Researcher: The target is shikimate kinase from Nitrososphaerota: MANVITGNPGVGKHSITKKIAKKLEIEIIDINKIVIETGLFEKKAESLDVNINELKKIMAKRIPRNSIIVGHLAPHIIPKKQVETAIVLRKNPYELALIYKKRKYSNQKQLDNLGSEILGIVSYDTIRKFGRDKTFEINVSSRSTSSTIKKIISVFNRKSRGDIIDWLSLVGERNDLNKFFSH

The starting design is a 92-residue minibinder: MLTEEDKAFIEELKAFLDRVEKGEKVDQKEGVALLRRFFKLMKREPEALEKVFDVNKGFQLFYTVFGDDPAYYGRQRRADKKNPRYRLDLDD

Predicted starting complex, target first:
């Protein structure tokens, strides 16, 4: 069985995955690398457009046991039957906004990814694909990388159920919904 | 598994969407409250919800409350339903 780590840009999913895989001595299946190697994409200004149907076929053949799969697209291409645990990394949208500004993302890219994080779209897609019993959220904000890794491993061992996260309430309580969603 | 409270909420949500389809203006505060409850239910019981409610209409509630552009969700922006394409951001 394999494990999945996913999340929006800015949560550090690849960095965290590399450290976990080194600690556990397991193979990483990096979806970004596979997309690049196979060429199953059209290049766009700030992203790649990826053909999901073809990528699903490749992923069905390429998942070793005791591997960790990392990528934003994991819930859309990884077979449910091969996944034991899916981790959705979550980050405070106010912190993400600063990261996106520093990365000089276009306004549209910033709002699109911030909206996805606030609404929990990646978490929803992951739960829908792998099931509520296999999907866990971990908040990376205000937590060291070492603490995050320990929390993820404890979830793999079912000694923790992760975090409860509700960014929509946070943003709403601050009267900031129009800042992120008004158009 | 949907509770009786969940079922009552779904009927409330359907009624709200019907009012919007008939041209009623959106009370943003009411829409936000329904949206929060919808996303919480969607995360808790997505499979059960999908059997009794078109989840895409729930995403359209977001559009109704906040204006246009469901693509702000980081999902497929293309209309090609046969060969869906998903946006991939290579950044960590």
């Amino acid at each position: 069985m394999a494990n999945v780590i996913t999340g929006n840009p800015g949560v550090g999913k690849h960095s965290i995955t590399k450290k976990i895989a080194k600690k556990l001595e397991i193979e990483i299946i990096d979806i970004n690398k596979i997309v690049i190697e196979t060429g199953l994409f059209e290049k766009k200004a700030e992203s790649l457009d990826v053909n999901i149907n073809e990528l699903k076929k490749i992923m069905a053949k390429r998942i070793p046991r005791n591997s960790i799969i990392v990528g934003h697209l994991a819930p859309h291409i990884i077979p449910k039957k091969q996944v034991e645990t899916a981790i959705v990394l979550r980050k405070n949208p106010y912190e993400l906004a600063l990261i996106y500004k520093k990365r000089k993302y276009s306004n549209q890219k910033q709002l699109d990814n911030l909206g996805s994080e606030i609404l929990g779209i990646v978490s929803y897609d992951t739960i829908r694909k792998f099931g509520r019993d296999k999907t866990f959220e971990i908040n990376v904000s205000s937590r060291s990388t070492s603490s995050t890794i320990k929390k993820i491993i404890s979830v793999f061992n079912r000694k923790s159920r992760g975090d409860i996260i509700d960014w929509l309430s946070l943003v709403g309580e601050r009267n900031d919904l129009n800042k992120f969603f008004s158009h | 598994m949907l509770t009786e409270e969940d079922k009552a909420f779904i009927e409330e949500l359907k009624a709200f969407l019907d009012r919007v389809e008939k041209g009623e203006k959106v009370d943003q505060k009411e829409g936000v409250a329904l949206l929060r409850r919808f996303f919480k239910l969607m995360k808790r019981e997505p499979e059960a919800l999908e059997k009794v409610f078109d989840v895409n209409k729930g995403f359209q509630l977001f559009y109704t409350v906040f204006g246009d552009d469901p693509a702000y969700y980081g999902r497929q922006r293309r209309a090609d339903k046969k060969n869906p394409r998903y946006r991939l951001d290579l950044d960590d």

Where does it sit?

Modeller: Its helices cover a hydrophobic patch around the target's L119, L168 and F181, and reach Y124. A binder strand pairs with the target's L48 and V50, and its tail extends to the target's G10 through S15. All structures and outcomes here are computed predictions, with no experimental check.

Researcher: What happens with R to K at position 36 and D to G at 68?

Modeller: Computed binding goes up sharply, and this variant becomes the parent. K36 keeps the hydrogen bond to target S169 but leaves target L168, which the binder's V32 and L35 now meet. Position 68 only grazes the target either way. Glycine may relax that loop, but neither mutation can be credited alone.

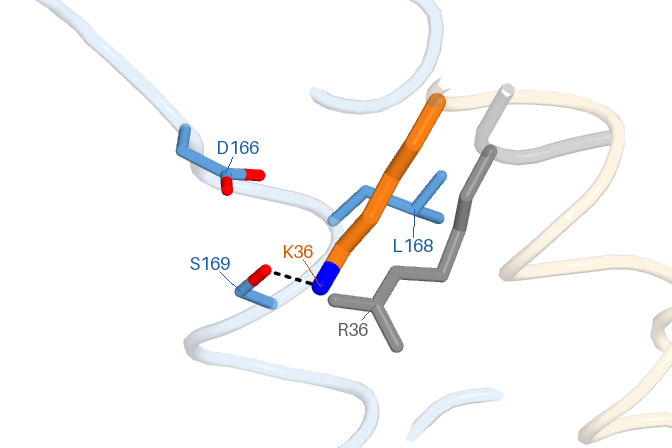
R to K at position 36 beside target D166, L168 and S169, with the old side chain gray, the new one orange and target residues blue. Dashes in these pictures mark polar contacts in a single prediction; the text goes by what most predictions agree on, which may be fewer bonds.

Researcher: And Y to N at 72 with D to Q at 92?

Modeller: The pair is predicted to be tolerated, without displacing the parent. N72 trades tyrosine's broad packing for a hydrogen bond to target Q108. Q92 still touches target H14 but loses aspartate's hydrogen bonds along G10 through S15. The contacts don't explain why this costs so little.

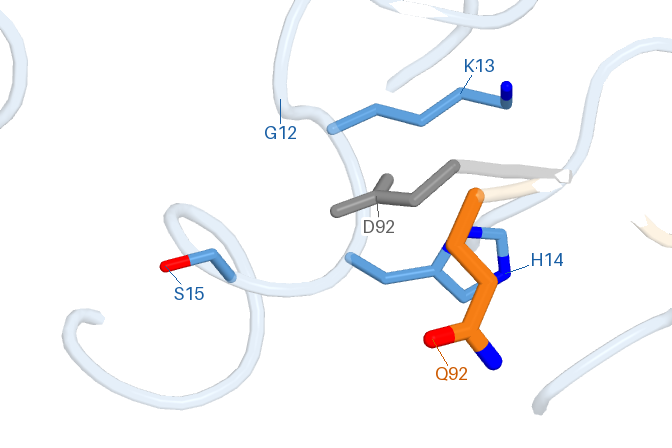
D to Q at position 92, with target G12, K13, H14 and S15.

Researcher: What about G to I at 68 and D to E at 89?

Modeller: That variant ranks far lower. I68 rests against target F181, while E89 keeps the contact with target P9 and the salt bridge to K109, adding H72 and N32. Nothing there looks harmful. Either binder loop might be strained by a larger residue, but that is an inference.

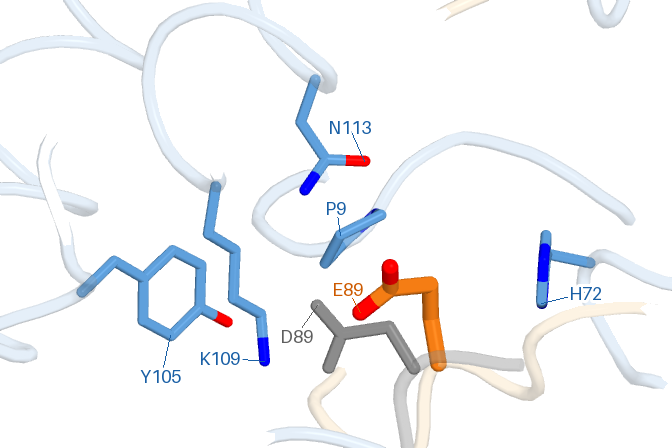
D to E at position 89, with target P9, H72 and K109.

Researcher: How do Y to L at 63 and L to Y at 90 fare?

Modeller: They are predicted to be damaging. Y63 hydrogen-bonds to the target's D112 backbone and covers G115, L119 and F181, whereas leucine retains only F181. Y90 gains target I36 but loses the backbone hydrogen bond to N32. Either loss could be responsible.

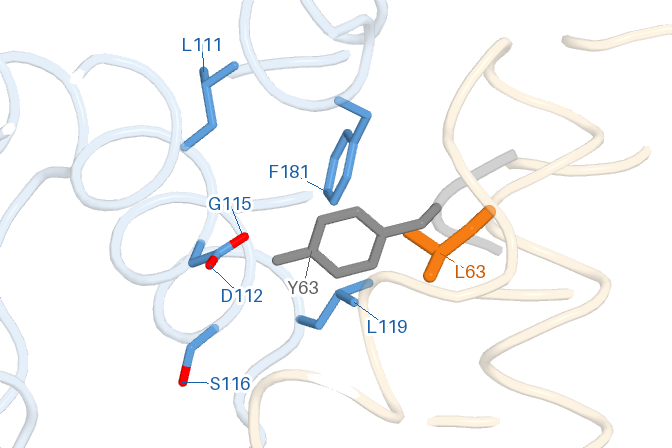
Y to L at position 63, with target D112, G115, L119 and F181.

Researcher: Take F to I at 59 with Y to A at 72.

Modeller: Computed binding hardly moves, so the parent stays. I59 keeps target I121 but no longer reaches L119 or Y124. A72 gives up the ring's packing on target Q108, L111, D112 and H183. Both mutations could be harmless, or their effects could cancel.

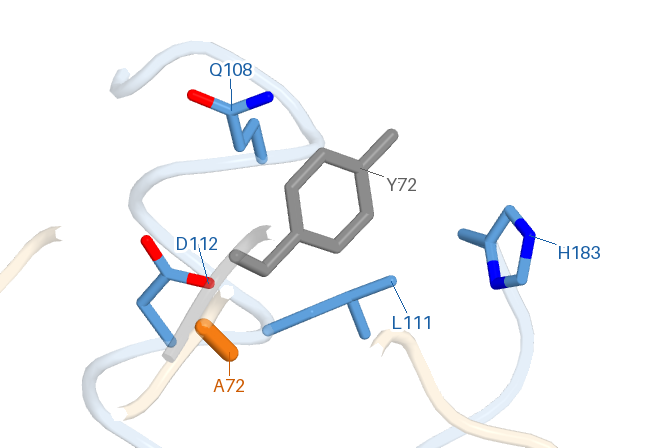
Y to A at position 72, with target Q108, L111, D112 and H183.

Researcher: What does F to L at 66 do alone?

Modeller: It ranks level with the parent. Leucine loses target L168 but still lies against L177 and F181, which suggests that this part of the patch can do without an aromatic ring.

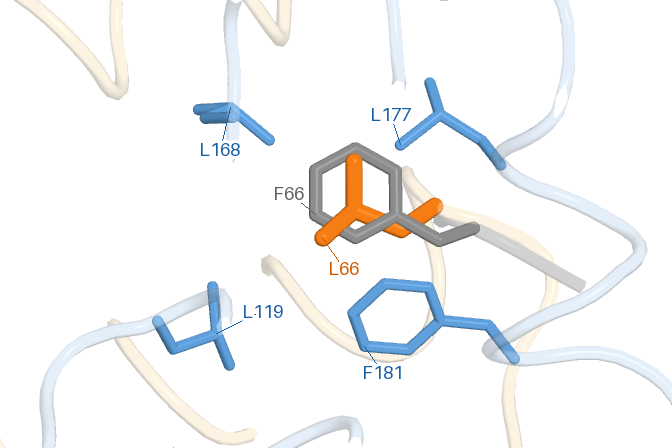
F to L at position 66, with target L119, L168, L177 and F181.

Researcher: And F to L at 66 together with Y to F at 86?

Modeller: Predicted binding is about the same, and neither mutation is kept. L66 meets target L119, L177 and F181. F86 preserves the backbone pairing with target V50 and the packing against I52, L73 and H76, adding H72. The tyrosine hydroxyl appears dispensable.

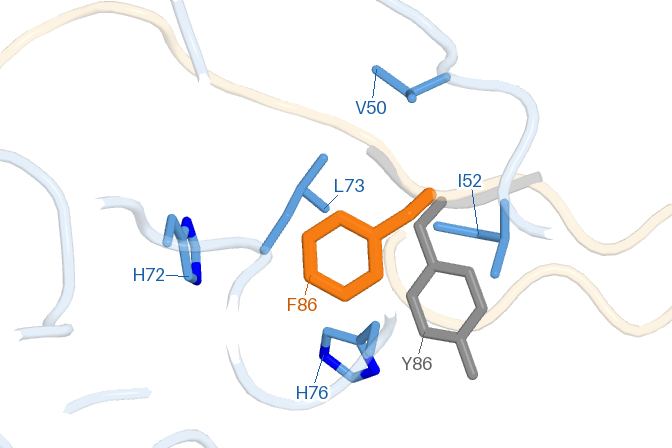
Y to F at position 86, with target V50, I52, H72, L73 and H76.

Researcher: What comes of D to R at 89 and D to M at 91?

Modeller: They are predicted to be tolerated, leaving the parent in place. R89 loses the salt bridge to target K109 and hydrogen-bonds to S47. M91 loses hydrogen bonds to target K13 and Y105 and leans on K109. The tail seems to rearrange, and new contacts along the binder's strand may compensate.

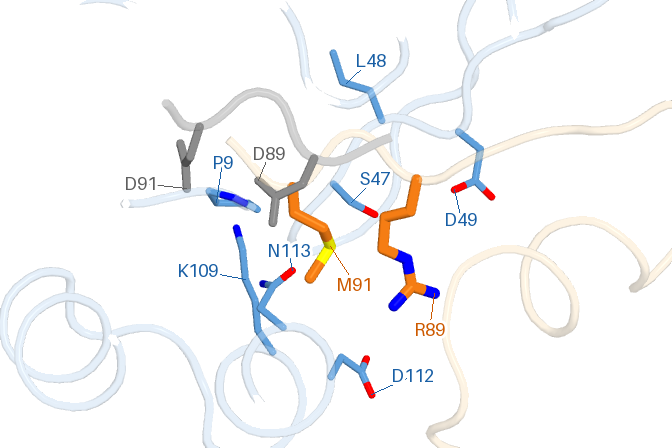
D to R at position 89 and D to M at 91, with the old binder overlaid on the new pose near target P9, S47 and K109.

Researcher: How about L to Y at 35 and F to L at 39?

Modeller: This variant is predicted to bind better and becomes the parent. Y35 keeps leucine's contact with target L168 and also reaches L119, packing against it and hydrogen-bonding to its backbone. L39 largely withdraws from that same residue. The smaller side chain may make room for the tyrosine, though their contributions aren't separated.

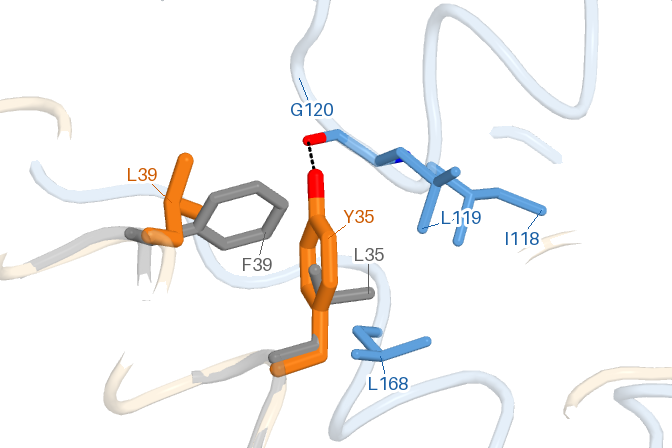
L to Y at position 35 and F to L at 39, with target L119, G120 and L168.

Researcher: On that parent, what does Y to A at 72 do by itself?

Modeller: Computed binding goes up, and the mutation is carried forward. Alanine gives up packing on target Q108 and L111 and only brushes D112. However, the binder's R75 now forms a salt bridge with that aspartate, and its Y63 and Q76 hydrogen-bond to the aspartate's backbone. Removing the ring plausibly lets these neighbours settle closer. In the earlier variants that shrank position 72, the accompanying mutation or the different parent may have hidden such a benefit.

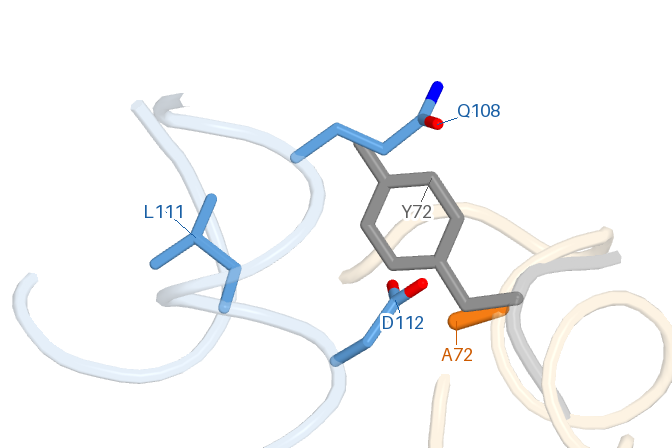
Y to A at position 72, with target Q108, L111 and D112.

Researcher: What about Y to M at 35 with D to V at 89?

Modeller: By the model, that variant is less likely to bind. M35 still touches target L119 and L168 but lacks tyrosine's hydrogen bond. V89 stays against target P9 while losing the hydrogen bond to Y105 and the salt bridge to K109. Packing seems not to replace these polar interactions, though the earlier R89 variant managed without that salt bridge.

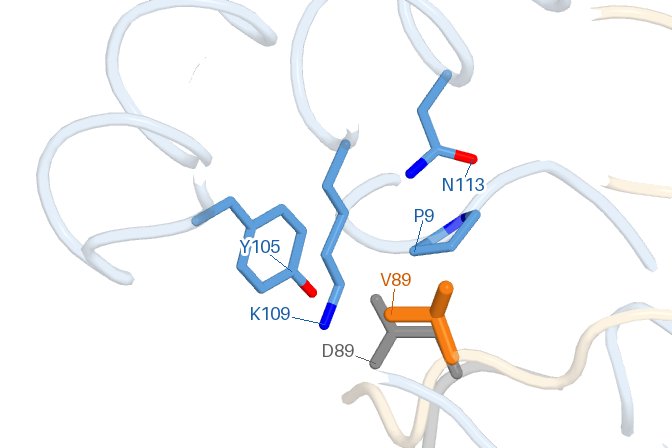
D to V at position 89, with target P9, Y105 and K109.

Researcher: And A to Y at 72 with L to V at 88?

Modeller: It ranks lower. The restored ring meets target Q108, L111 and H183, while the binder's Y63 and R75 lose their bonds to target D112, consistent with crowding. V88 keeps the strand pairing but loses side-chain contact with target V35 and L48. Both mutations may contribute.

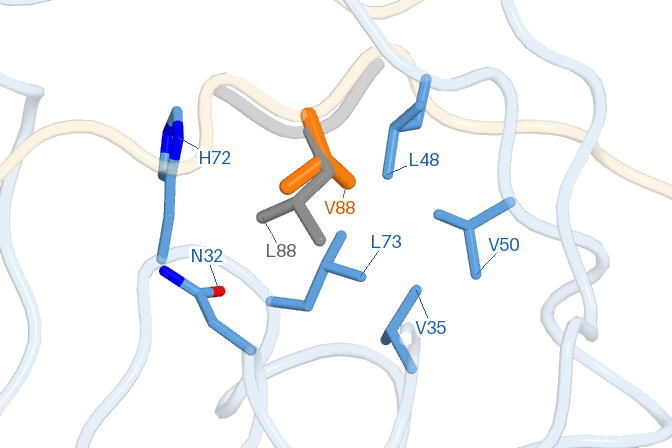
L to V at position 88, with target V35, L48, V50 and L73.

Researcher: How does F to I at 66 compare with the parent?

Modeller: Computed binding goes down. Isoleucine holds target L119 and F181 but loses L168 and L177. Leucine, tolerated on an earlier parent, kept the L177 contact. Shape may therefore matter here, since isoleucine branches nearer the backbone and generally suits a helix less well.

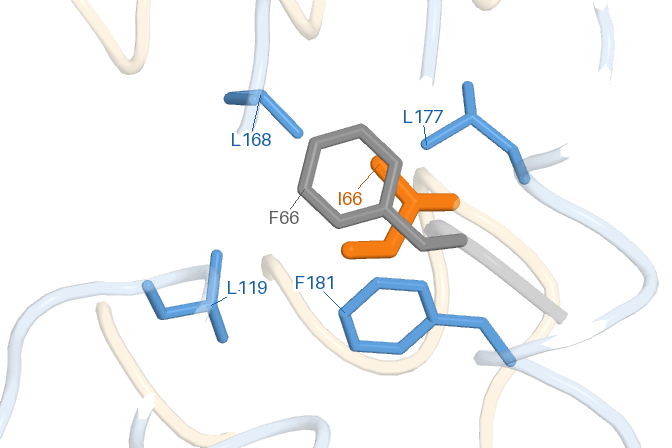
F to I at position 66, with target L119, L168, L177 and F181.

Researcher: Consider Y to A at 35 and F to I at 59.

Modeller: The pair is predicted to be damaging. A35 loses target L119 and scarcely reaches L168, while I59 loses target Y124. The binder's L39 picks up contacts with both target leucines, apparently too little to make up for the missing rings.

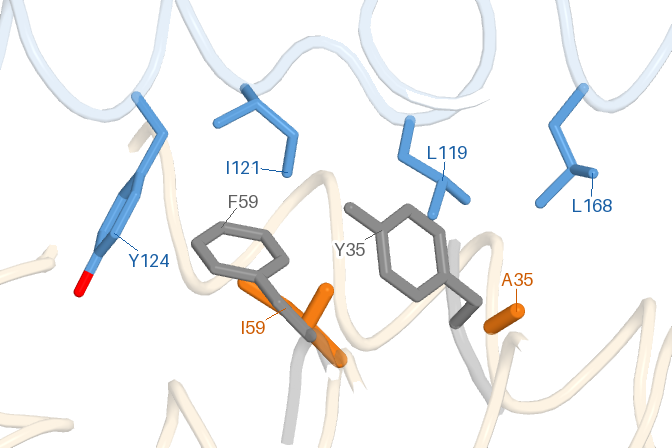
F to I at position 59 and Y to A at 35, with target L119, I121, Y124 and L168.

Researcher: What happens with K to L at 43 and R to N at 85?

Modeller: That variant is predicted to bind worse. L43 keeps target I127 and removes a positive charge near target R90, but forfeits the salt bridge to E137. N85 hydrogen-bonds to the target's N51 backbone but loses arginine's salt bridges to E42 and D49. Lost charge pairing at either site is a plausible cause.

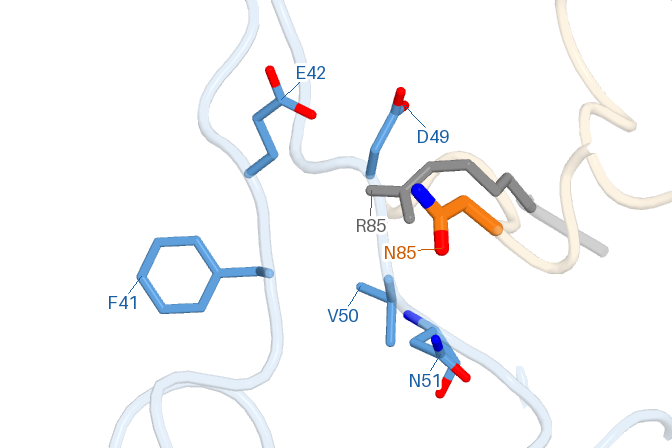
R to N at position 85, with target E42, D49, V50 and N51.

Researcher: Which design ranks highest overall?

Modeller: The one carrying Y35, K36, L39, G68 and A72. It ranks far above the start, and its interface is predicted with confidence.

Its sequence is: MLTEEDKAFIEELKAFLDRVEKGEKVDQKEGVALYKRFLKLMKREPEALEKVFDVNKGFQLFYTVFGGDPAAYGRQRRADKKNPRYRLDLDD

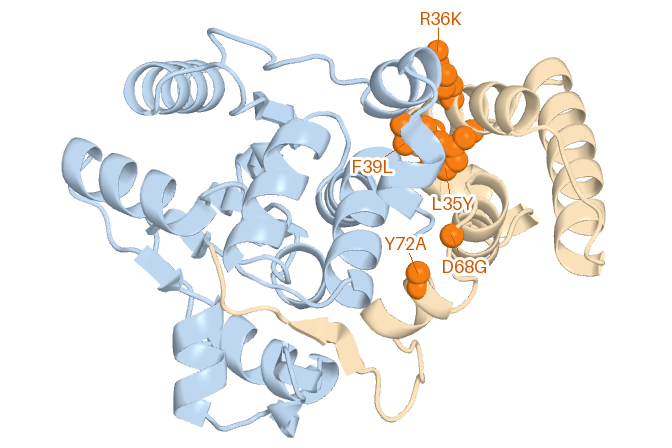
The final complex, with the target pale blue, the binder pale orange and side chains that differ from the start as orange spheres.

Researcher: So what does this target want from a binder?

Modeller: The predictions favor large hydrophobic side chains over the target's L119, I121, Y124, L168 and F181. The binder's Y35 and Y63 combine that packing with hydrogen bonds to the target backbone, and its F59 extends the cover. Position 66 suits phenylalanine, with leucine tolerated where tried. Position 72 does best small, apparently so that its neighbours can reach target D112, and K36 with G68 is favored as a pair.

Along the binder's strand, they favor backbone pairing supported by an aromatic residue at 86 and leucine at 88. Positive side chains at binder positions 43 and 85 complement acidic target residues. The acidic tail seems more adaptable, since some replacements there leave computed binding unchanged.

The predictions argue against tyrosine at 72, isoleucine at 66 and especially the combination of I68 with E89. Variants that remove the tyrosine at 35 or 63, shorten 88, or neutralize 43 and 85 also rank lower, although that evidence comes from paired mutations.